Side-chain swaps in a minibinder against a DUF86 domain-containing protein

The target was a DUF86 domain-containing protein from unclassified Acidobacteriota, and the sequence used may represent one domain of it.

Target sequence: MTATGIKEKVVAQRIAWIEEMVRAVAGLPLDSLERFVADPRNVAAADSYVRRALEALLDLGRHILAKGFGRAVSEYREVARQLLAAGVLAEDDARVMGEMAGYRNRLVHFYDEVTPPELYRICTERVSDVTAIVNALRLWIQHHPERVDRSL

The starting design was a minibinder of 72 residues: SPEDEEARRRFYELADEVMEYEDPELIRVLKGIYKKNRDDPGAALAALAELMPGFRQDPEAFVRAARAYLAQ

Predicted complex (target, then binder):
């Protein structure tokens, strides 16, 4: 696979989607677990928003690897490792992004074992990590215009 | 307990490799191992860790071994 350049519009679309999902989580009644679980629609919405944010984050990482470095990565658990190896993420950010891939896998495949209290903790304690990784990726792209394809 | 939470975390780290294969039968037996040992996450981890080398060699053999484990 040959690097053809990171597509600026794809990056912007992915980031906008992630940020929309993060804002949607912040709009839920997160001031207490009791309020969160009082309406099962909150739990269902949180599950949906978090899954969509995580998948888009991981797909953004795949895009950077494929287009910026010519590296095809099919496994979510490898995306963060390859971003570290490529110098895109620092070690701590890569570790956190790897944990996010694990959460995505659990929400998709082990959904009956993810409890509402655990989902509440993800929404209140871990969603800021998604924002931090998006910001790290955005800054890296801004500082590497030689890796970006602005055509079309 | 902290030991149980650490065992669950390590279980899910190993389980990620199986889950990303995205095979319904692999996921079913993986859930079985977890549910059989819900009150003893260390046992769930030990069972999965023992089966993982077989999974890496042959996922269908993993399913057979996991079913044998679950039948006990």
């Amino acid at each position: 696979m040959t690097a053809t350049g990171i597509k600026e519009k794809v990056v912007a679309q992915r980031i906008a989607w992630i940020e929309e999902m993060v804002r949607a989580v912040a709009g839920l009644p997160l001031d207490s677990l009791e309020r969160f679980v009082a309406d099962p629609r909150n739990v269902a919405a949180a599950d949906s928003y978090v899954r969509r944010a995580l998948e888009a984050l991981l797909d953004l990482g795949r895009h950077i690897l494929a287009k910026g470095f010519g590296r095809a990565v099919s496994e979510y658990r490898e995306v963060a490792r390859q971003l570290l190896a490529a110098g895109v993420l620092a070690e701590d950010d890569a570790r956190v992004m790897g944990e996010m891939a694990g959460y995505r896998n659990r929400l998709v495949h082990f959904y009956d074992e993810v409890t509402p209290p655990e989902l509440y903790r993800i929404c209140t304690e871990r969603v800021s990590d998604v924002t931090a990784i998006v910001n790290a990726l955005r800054l890296w792209i801004q500082h590497h215009p030689e890796r970006v394809d602005r055509s079309l | 307990s902290p030991e149980d939470e650490e065992a669950r975390r390590r279980f899910y780290e190993l389980a990620d490799e199986v889950m990303e294969y995205e095979d319904p039968e692999l996921i079913r037996v993986l859930k079985g191992i977890y549910k059989k040992n819900r009150d003893d996450p260390g046992a769930a981890l030990a069972a999965l860790a023992e089966l993982m080398p077989g999974f890496r060699q042959d996922p269908e053999a993993f399913v057979r071994a996991a079913r044998a484990y679950l039948a006990q």

The site was a largely helical surface comprising target residues Glu75 to Arg77 and the exposed side of the stretch from Ala101 to Glu113, with Glu75 and Phe110 lying in loops. The binder faced it with its first and second helices. All structures and binding effects described here were computed and would need experiments to confirm them. Each variant carried one swap and was compared with the template, meaning the best design up to that point.

1. D16N was predicted to be binding-neutral. Asp16, in helix 1 of the binder, formed a hydrogen bond with target Asn105, and asparagine preserved it, although binder Glu20 no longer packed against Asn105. An amide and a carboxylate of similar size can both accept a hydrogen bond, which probably made them interchangeable in this template. Asp16 was retained.

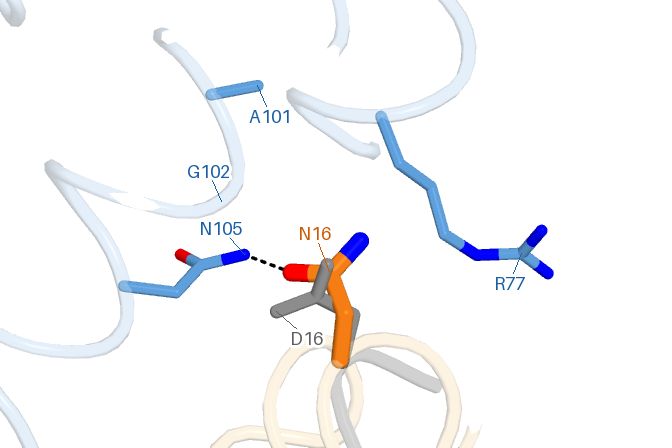
D16N near target Arg77, Ala101, Gly102 and Asn105, with the old side chain in gray, the new one in orange and target residues in blue. These views use one predicted model apiece and draw its polar contacts as dashes; the text follows the consensus of the predictions, so the two can differ.

2. For I27L, the computed effect on complex formation was negligible. Ile27, in helix 2 of the binder, rested against target His109, and leucine did the same. These isomers differ in branching but offer about the same nonpolar volume, which seemed to be enough for the contact. The template stayed as it was.

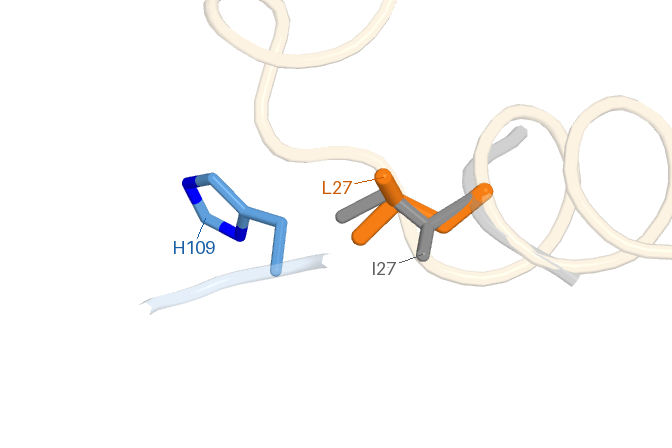
I27L beside target His109.

3. Given E22M, the variant was expected to fall short of the template in binding. Binder Glu22, in the loop after helix 1, only grazed target Arg104 and His109, yet with methionine the complex could not be modelled reliably. Such marginal contacts did not explain the loss, though a nonpolar side chain may have been ill suited to a loop facing polar residues. Glu22 was kept.

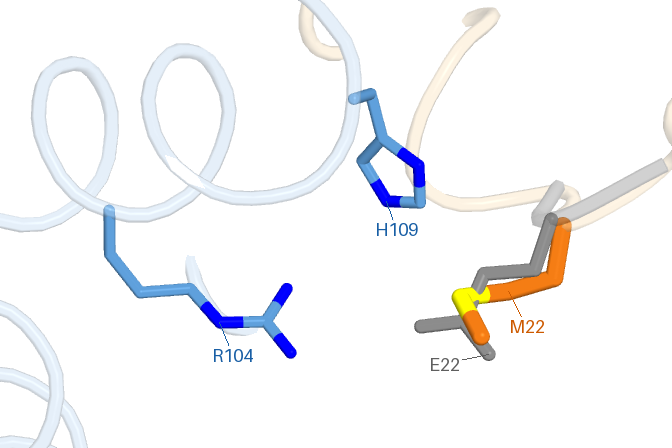
E22M with target Arg104 and His109.

4. When M19H was introduced, predicted binding was greatly weakened. Met19, in helix 1 of the binder, lay against target Asn105, His109 and Phe110, whereas the histidine variant had no dependable docked structure. Methionine is flexible and nonpolar and can mold itself between neighboring rings. A rigid, more polar imidazole probably could not fill that space in the same way, and the swap was discarded.

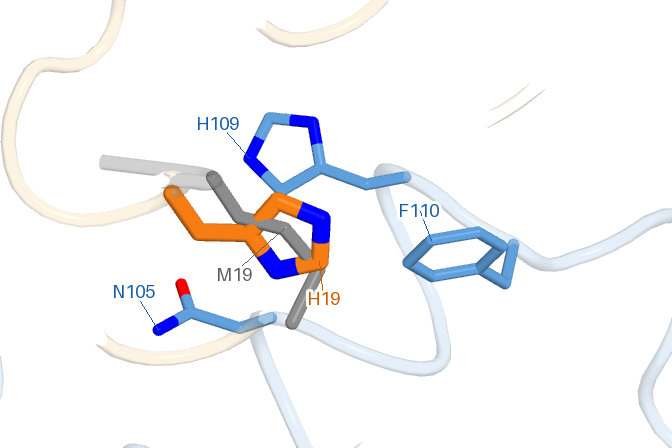
M19H among target Asn105, His109 and Phe110.

5. The E17P variant was predicted to gain affinity for the target. Glu17, in helix 1 of the binder, had packed against target Arg77, while proline made no lasting contact. Instead, binder Glu13 and Asp16 formed salt bridges with Arg77, binder Glu20 stopped packing against it, and binder Arg56 paired with target Glu75. Proline usually disturbs a helix, so the benefit was probably indirect: a local adjustment, or simply the removal of Glu17, may have let Arg77 reach better-placed acids. This variant became the template.

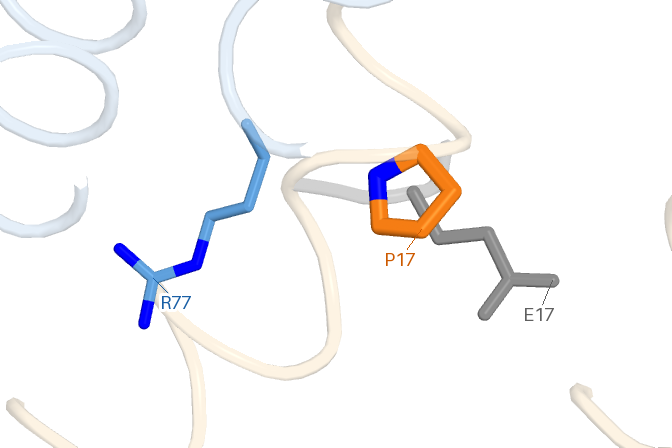
E17P near target Arg77.

6. Y34N was a large loss for predicted binding. Tyr34, in helix 2 of the binder, had packed against target Phe110 and Glu113. Asparagine hydrogen-bonded to Glu113 but no longer reached Phe110, and the salt bridges from binder Lys35 to target Asp112 and from binder Arg38 to Glu113 disappeared. New hydrogen bonds from binder Tyr12 to Glu113 and from binder Glu22 to target His109 did not compensate. The position appeared to need a side chain large enough to cover Phe110, so Tyr34 remained.

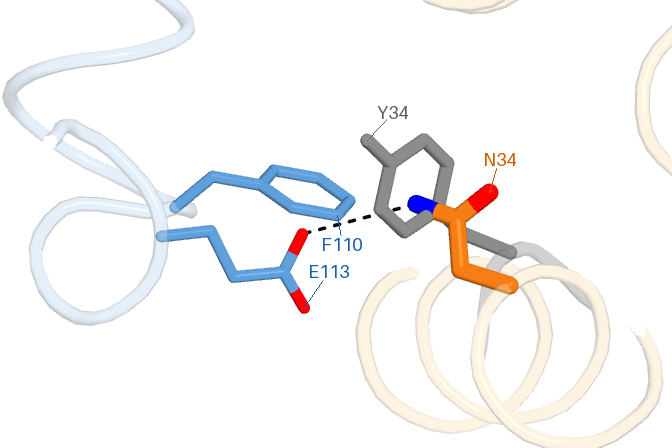
Y34N with target Phe110 and Glu113.

7. The consequence of E22I for complex formation was a predicted loss. In the template carrying Pro17, binder Glu22 formed a salt bridge with target Arg104 and leaned on target His109. Isoleucine held on to neither, and binder Glu20 also lost its packing against target Asn105. Together with the methionine result, this suggested that nonpolar side chains were a poor match for this loop position. The swap was dropped.

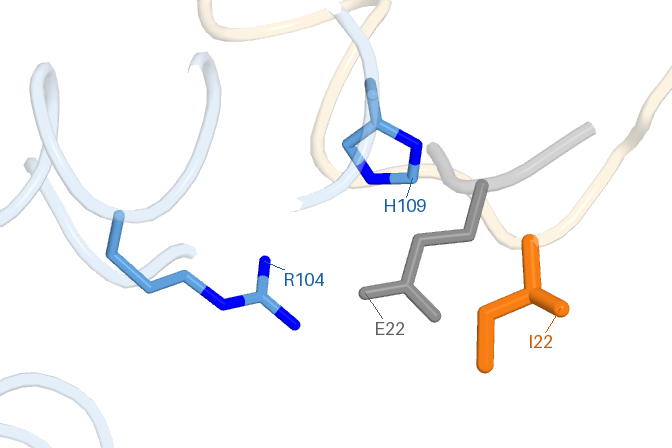
E22I near target Arg104 and His109.

8. With Y12R, the variant was expected to bind far less well than the template. Tyr12, in helix 1 of the binder, packed against target Arg106 and Phe110, and no trustworthy binding mode emerged for arginine. An aromatic ring can lie against both an arginine side chain and another ring. The swap removed that surface and presumably brought a positive charge close to Arg106, either of which could have been costly. Tyr12 stayed.

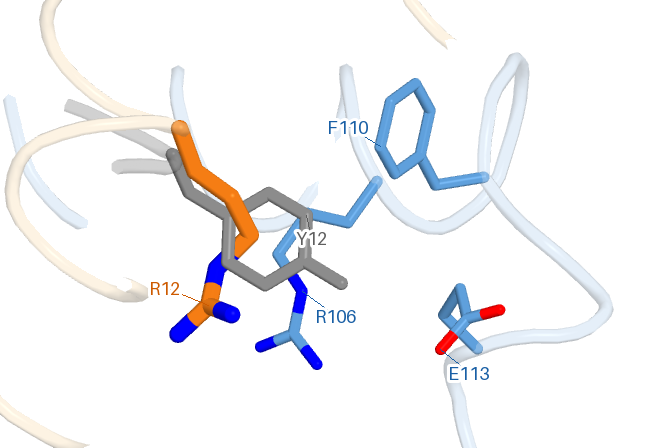
Y12R with target Arg106, Phe110 and Glu113.

9. Introducing E22D left modelled binding essentially unchanged. The shorter acid in the binder loop still touched target His109 but gave up the salt bridge with target Arg104, so that bridge was evidently dispensable. Since aspartate was tolerated where methionine and isoleucine were not, polarity or negative charge seemed to matter more than reach. The template kept Glu22.

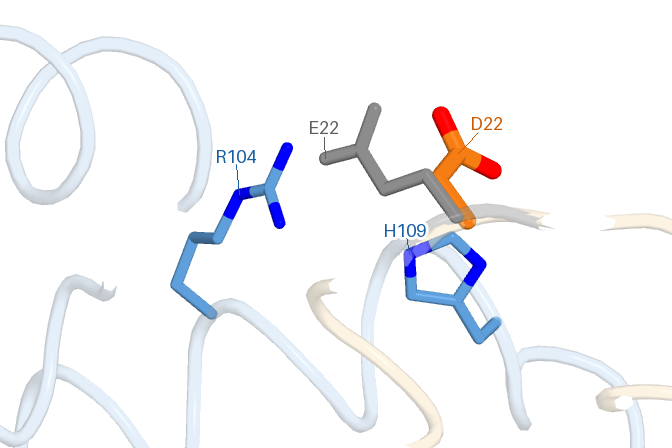
E22D beside target Arg104 and His109.

10. The E20W variant was predicted to lose a great deal of affinity. Glu20, in helix 1 of the binder, hydrogen-bonded to the backbone of target Tyr76 and Arg77 and to Asn105, while packing against Glu75, Tyr76 and Asn105. Tryptophan left the binder's placement uncertain. Its bulky indole cannot accept hydrogen bonds as a carboxylate does, and that probably outweighed any relief from the like charge of nearby Glu75. Glu20 was retained.

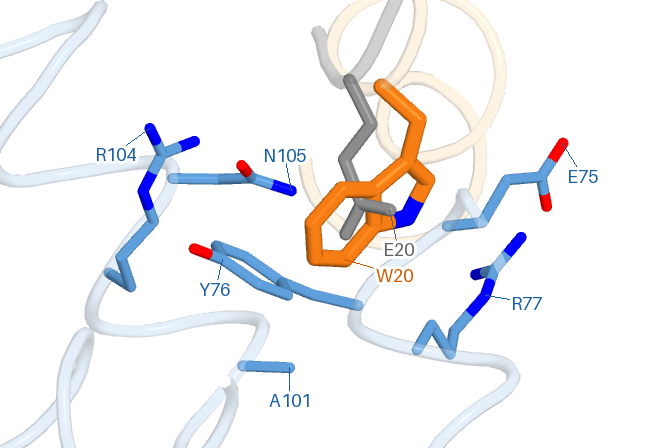
E20W among target Glu75, Tyr76, Arg77, Arg104 and Asn105.

11. Y34K was a loss for computed binding, though a smaller one than Y34N. From helix 2 of the binder, lysine kept tyrosine's contact with target Phe110 and formed a salt bridge with target Glu113. However, binder Leu30 came away from Phe110, and binder Glu13 lost its bridge to target Arg77. The hydrogen bonds gained by Tyr12 and Glu22 in the asparagine variant appeared here too. Lysine's long chain seemed only a partial substitute for a broad ring, and the template was unchanged.

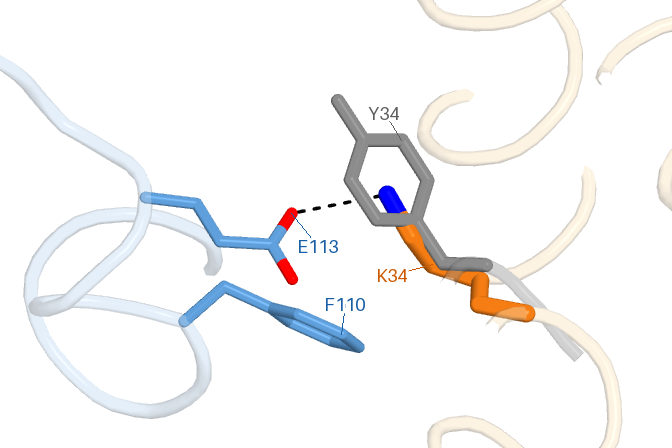
Y34K with target Phe110 and Glu113.

12. For Y21R, the predicted effect on complex formation was a gain. Neither tyrosine nor arginine at this position, at the end of the binder's first helix, made persistent contact with the target. The only change at the interface was that binder Glu22 exchanged its packing on target His109 for a hydrogen bond. That exchange had also occurred in the weaker Tyr34 variants, so the contacts did not clearly account for the gain. Arg21 joined Pro17 in the template.

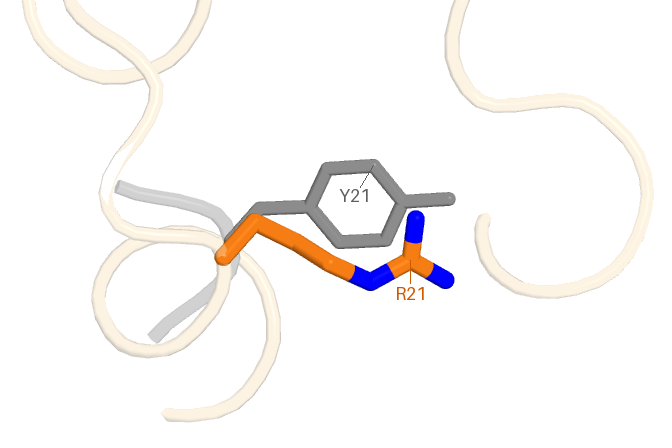
Y21R, with no target residue close enough to be drawn.

13. Given M19F, the variant was expected to fall far short of the template. In helix 1 of the binder, phenylalanine reproduced methionine's packing on target Asn105, His109 and Phe110, and the backbone hydrogen bond to His109 survived. In helix 2, however, Leu30 lost contact with target Phe110 and Lys31 lost its salt bridge with target Asp112. The ring may have crowded the neighboring helix. With histidine also disfavored, the space appeared to suit a flexible chain, and Met19 was kept.

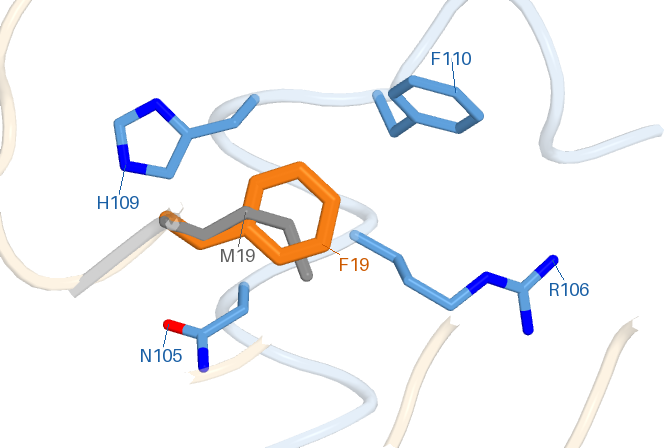
M19F among target Asn105, Arg106, His109 and Phe110.

14. When I27P was introduced, binding was predicted to weaken sharply. Proline still touched target His109, as isoleucine had, but binder Glu22 lost its polar links to target Arg104 and His109, and binder Glu13 separated from target Arg77. Proline lacks the amide hydrogen used in helical hydrogen bonding and may have distorted helix 2 and the preceding loop. Unlike position 17, this position did not accommodate it, and the swap was set aside.

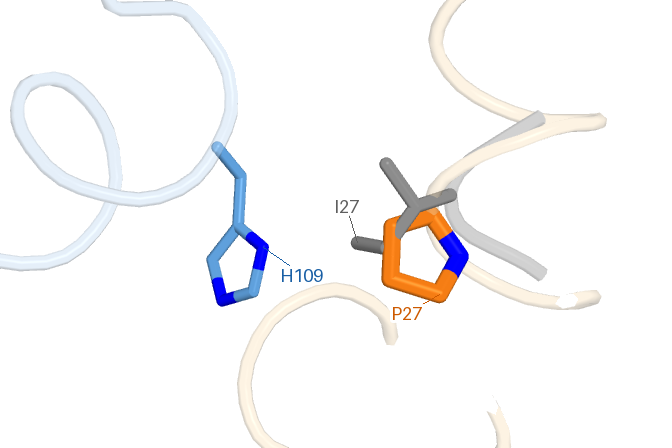
I27P beside target His109.

15. The K31N variant was predicted to lose much of its affinity. Lys31, in helix 2 of the binder, hydrogen-bonded to the backbone of target His109, packed on Phe110 and formed a salt bridge with Asp112. Asparagine preserved the hydrogen bond and the packing but, being short and neutral, could not supply the bridge. Binder Phe11 gained contact with Phe110, while the bridge from binder Glu13 to target Arg77 was lost. The result pointed to a need for length and positive charge, and Lys31 remained.

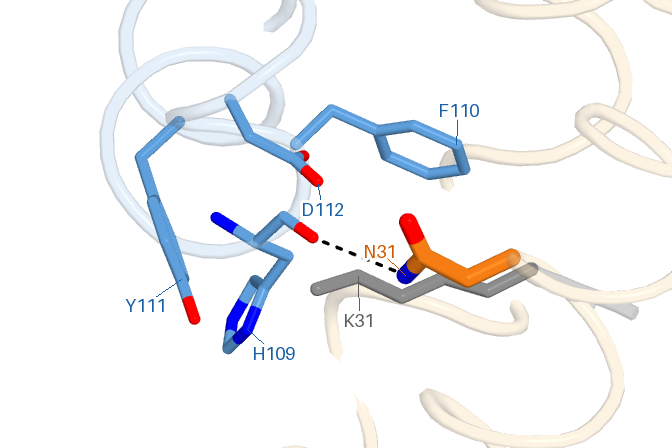
K31N with target His109, Phe110, Tyr111 and Asp112.

16. K31R was a gain for predicted binding. Arginine maintained all of lysine's interactions from helix 2, with the backbone of target His109, the ring of Phe110 and the carboxylate of Asp112. Binder Glu22 also regained its packing against His109. The contacts changed little, but the broad guanidinium group may have engaged the backbone and the acid with better geometry. Arg31 was carried forward with Pro17 and Arg21.

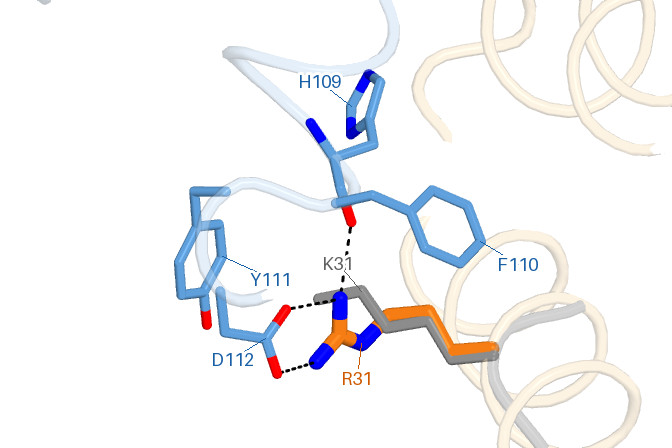
K31R with target His109, Phe110, Tyr111 and Asp112.

17. The computed consequence of I27F for complex formation was a large loss. Like isoleucine, phenylalanine lay against target His109 from helix 2, but binder Glu20 lost its hydrogen bond to the backbone of target Arg77. The larger ring may have shifted the binder enough to strain that contact. Isoleucine, leucine, proline and phenylalanine all touched His109, so size and helical fit seemed to matter more than contact alone. Ile27 was retained.

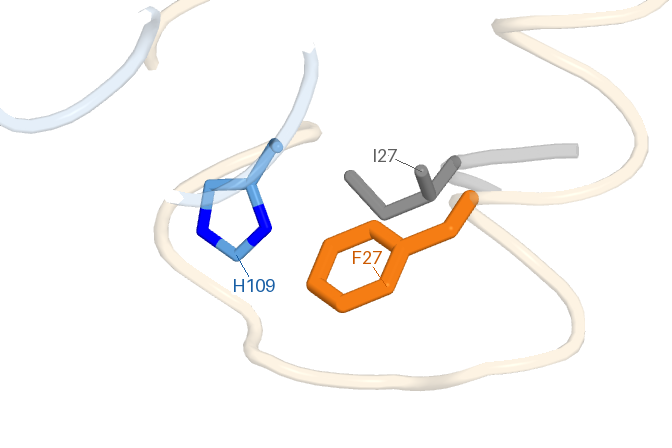
I27F beside target His109.

18. With L30Y, the variant was expected to fall well below the template in binding. Leu30, in helix 2 of the binder, packed against target Phe110, and the tyrosine variant yielded no reliable model of the complex. Phe110 was already surrounded by binder Tyr12, Met19, Arg31 and Tyr34, which probably left little room for a larger side chain bearing a hydroxyl group. The swap was not adopted.

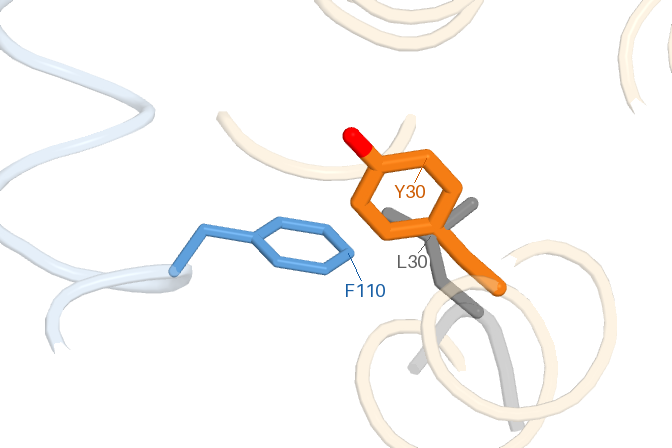
L30Y beside target Phe110.

The best design overall combined E17P, Y21R and K31R, and it was predicted to bind far better than the starting design, with a confidently modelled interface.

Final sequence: SPEDEEARRRFYELADPVMEREDPELIRVLRGIYKKNRDDPGAALAALAELMPGFRQDPEAFVRAARAYLAQ

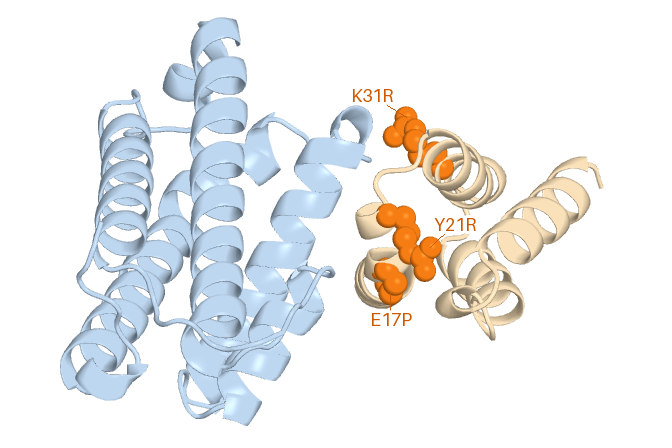
The final complex, with the target in pale blue, the binder in pale orange and the side chains that differ from the start as orange spheres.

The predictions favored a close-fitting, mostly nonpolar surface around target His109 and Phe110. On the binder, this meant aromatic rings at positions 12 and 34, flexible methionine at 19, isoleucine or leucine at 27, and leucine at 30. Around that core they favored glutamate at 20 to hydrogen-bond with the target backbone at Tyr76 and Arg77, an acid at 22 facing Arg104 and His109, and a long positive side chain at 31, preferably arginine, facing Asp112.

The best model also paired binder Glu13 and Asp16 with target Arg77, and binder Lys35, Arg38 and Arg56 with the target's acidic residues, though these pairings were not tested individually in that design. Proline at 17 and arginine at 21 were favored without steadily touching the target. The changes to avoid, by these predictions, were the rings tried at 19, 20, 27 and 30, proline at 27, nonpolar side chains at 22, a short neutral residue at 31, and loss of the aromatic ring at 12 or 34.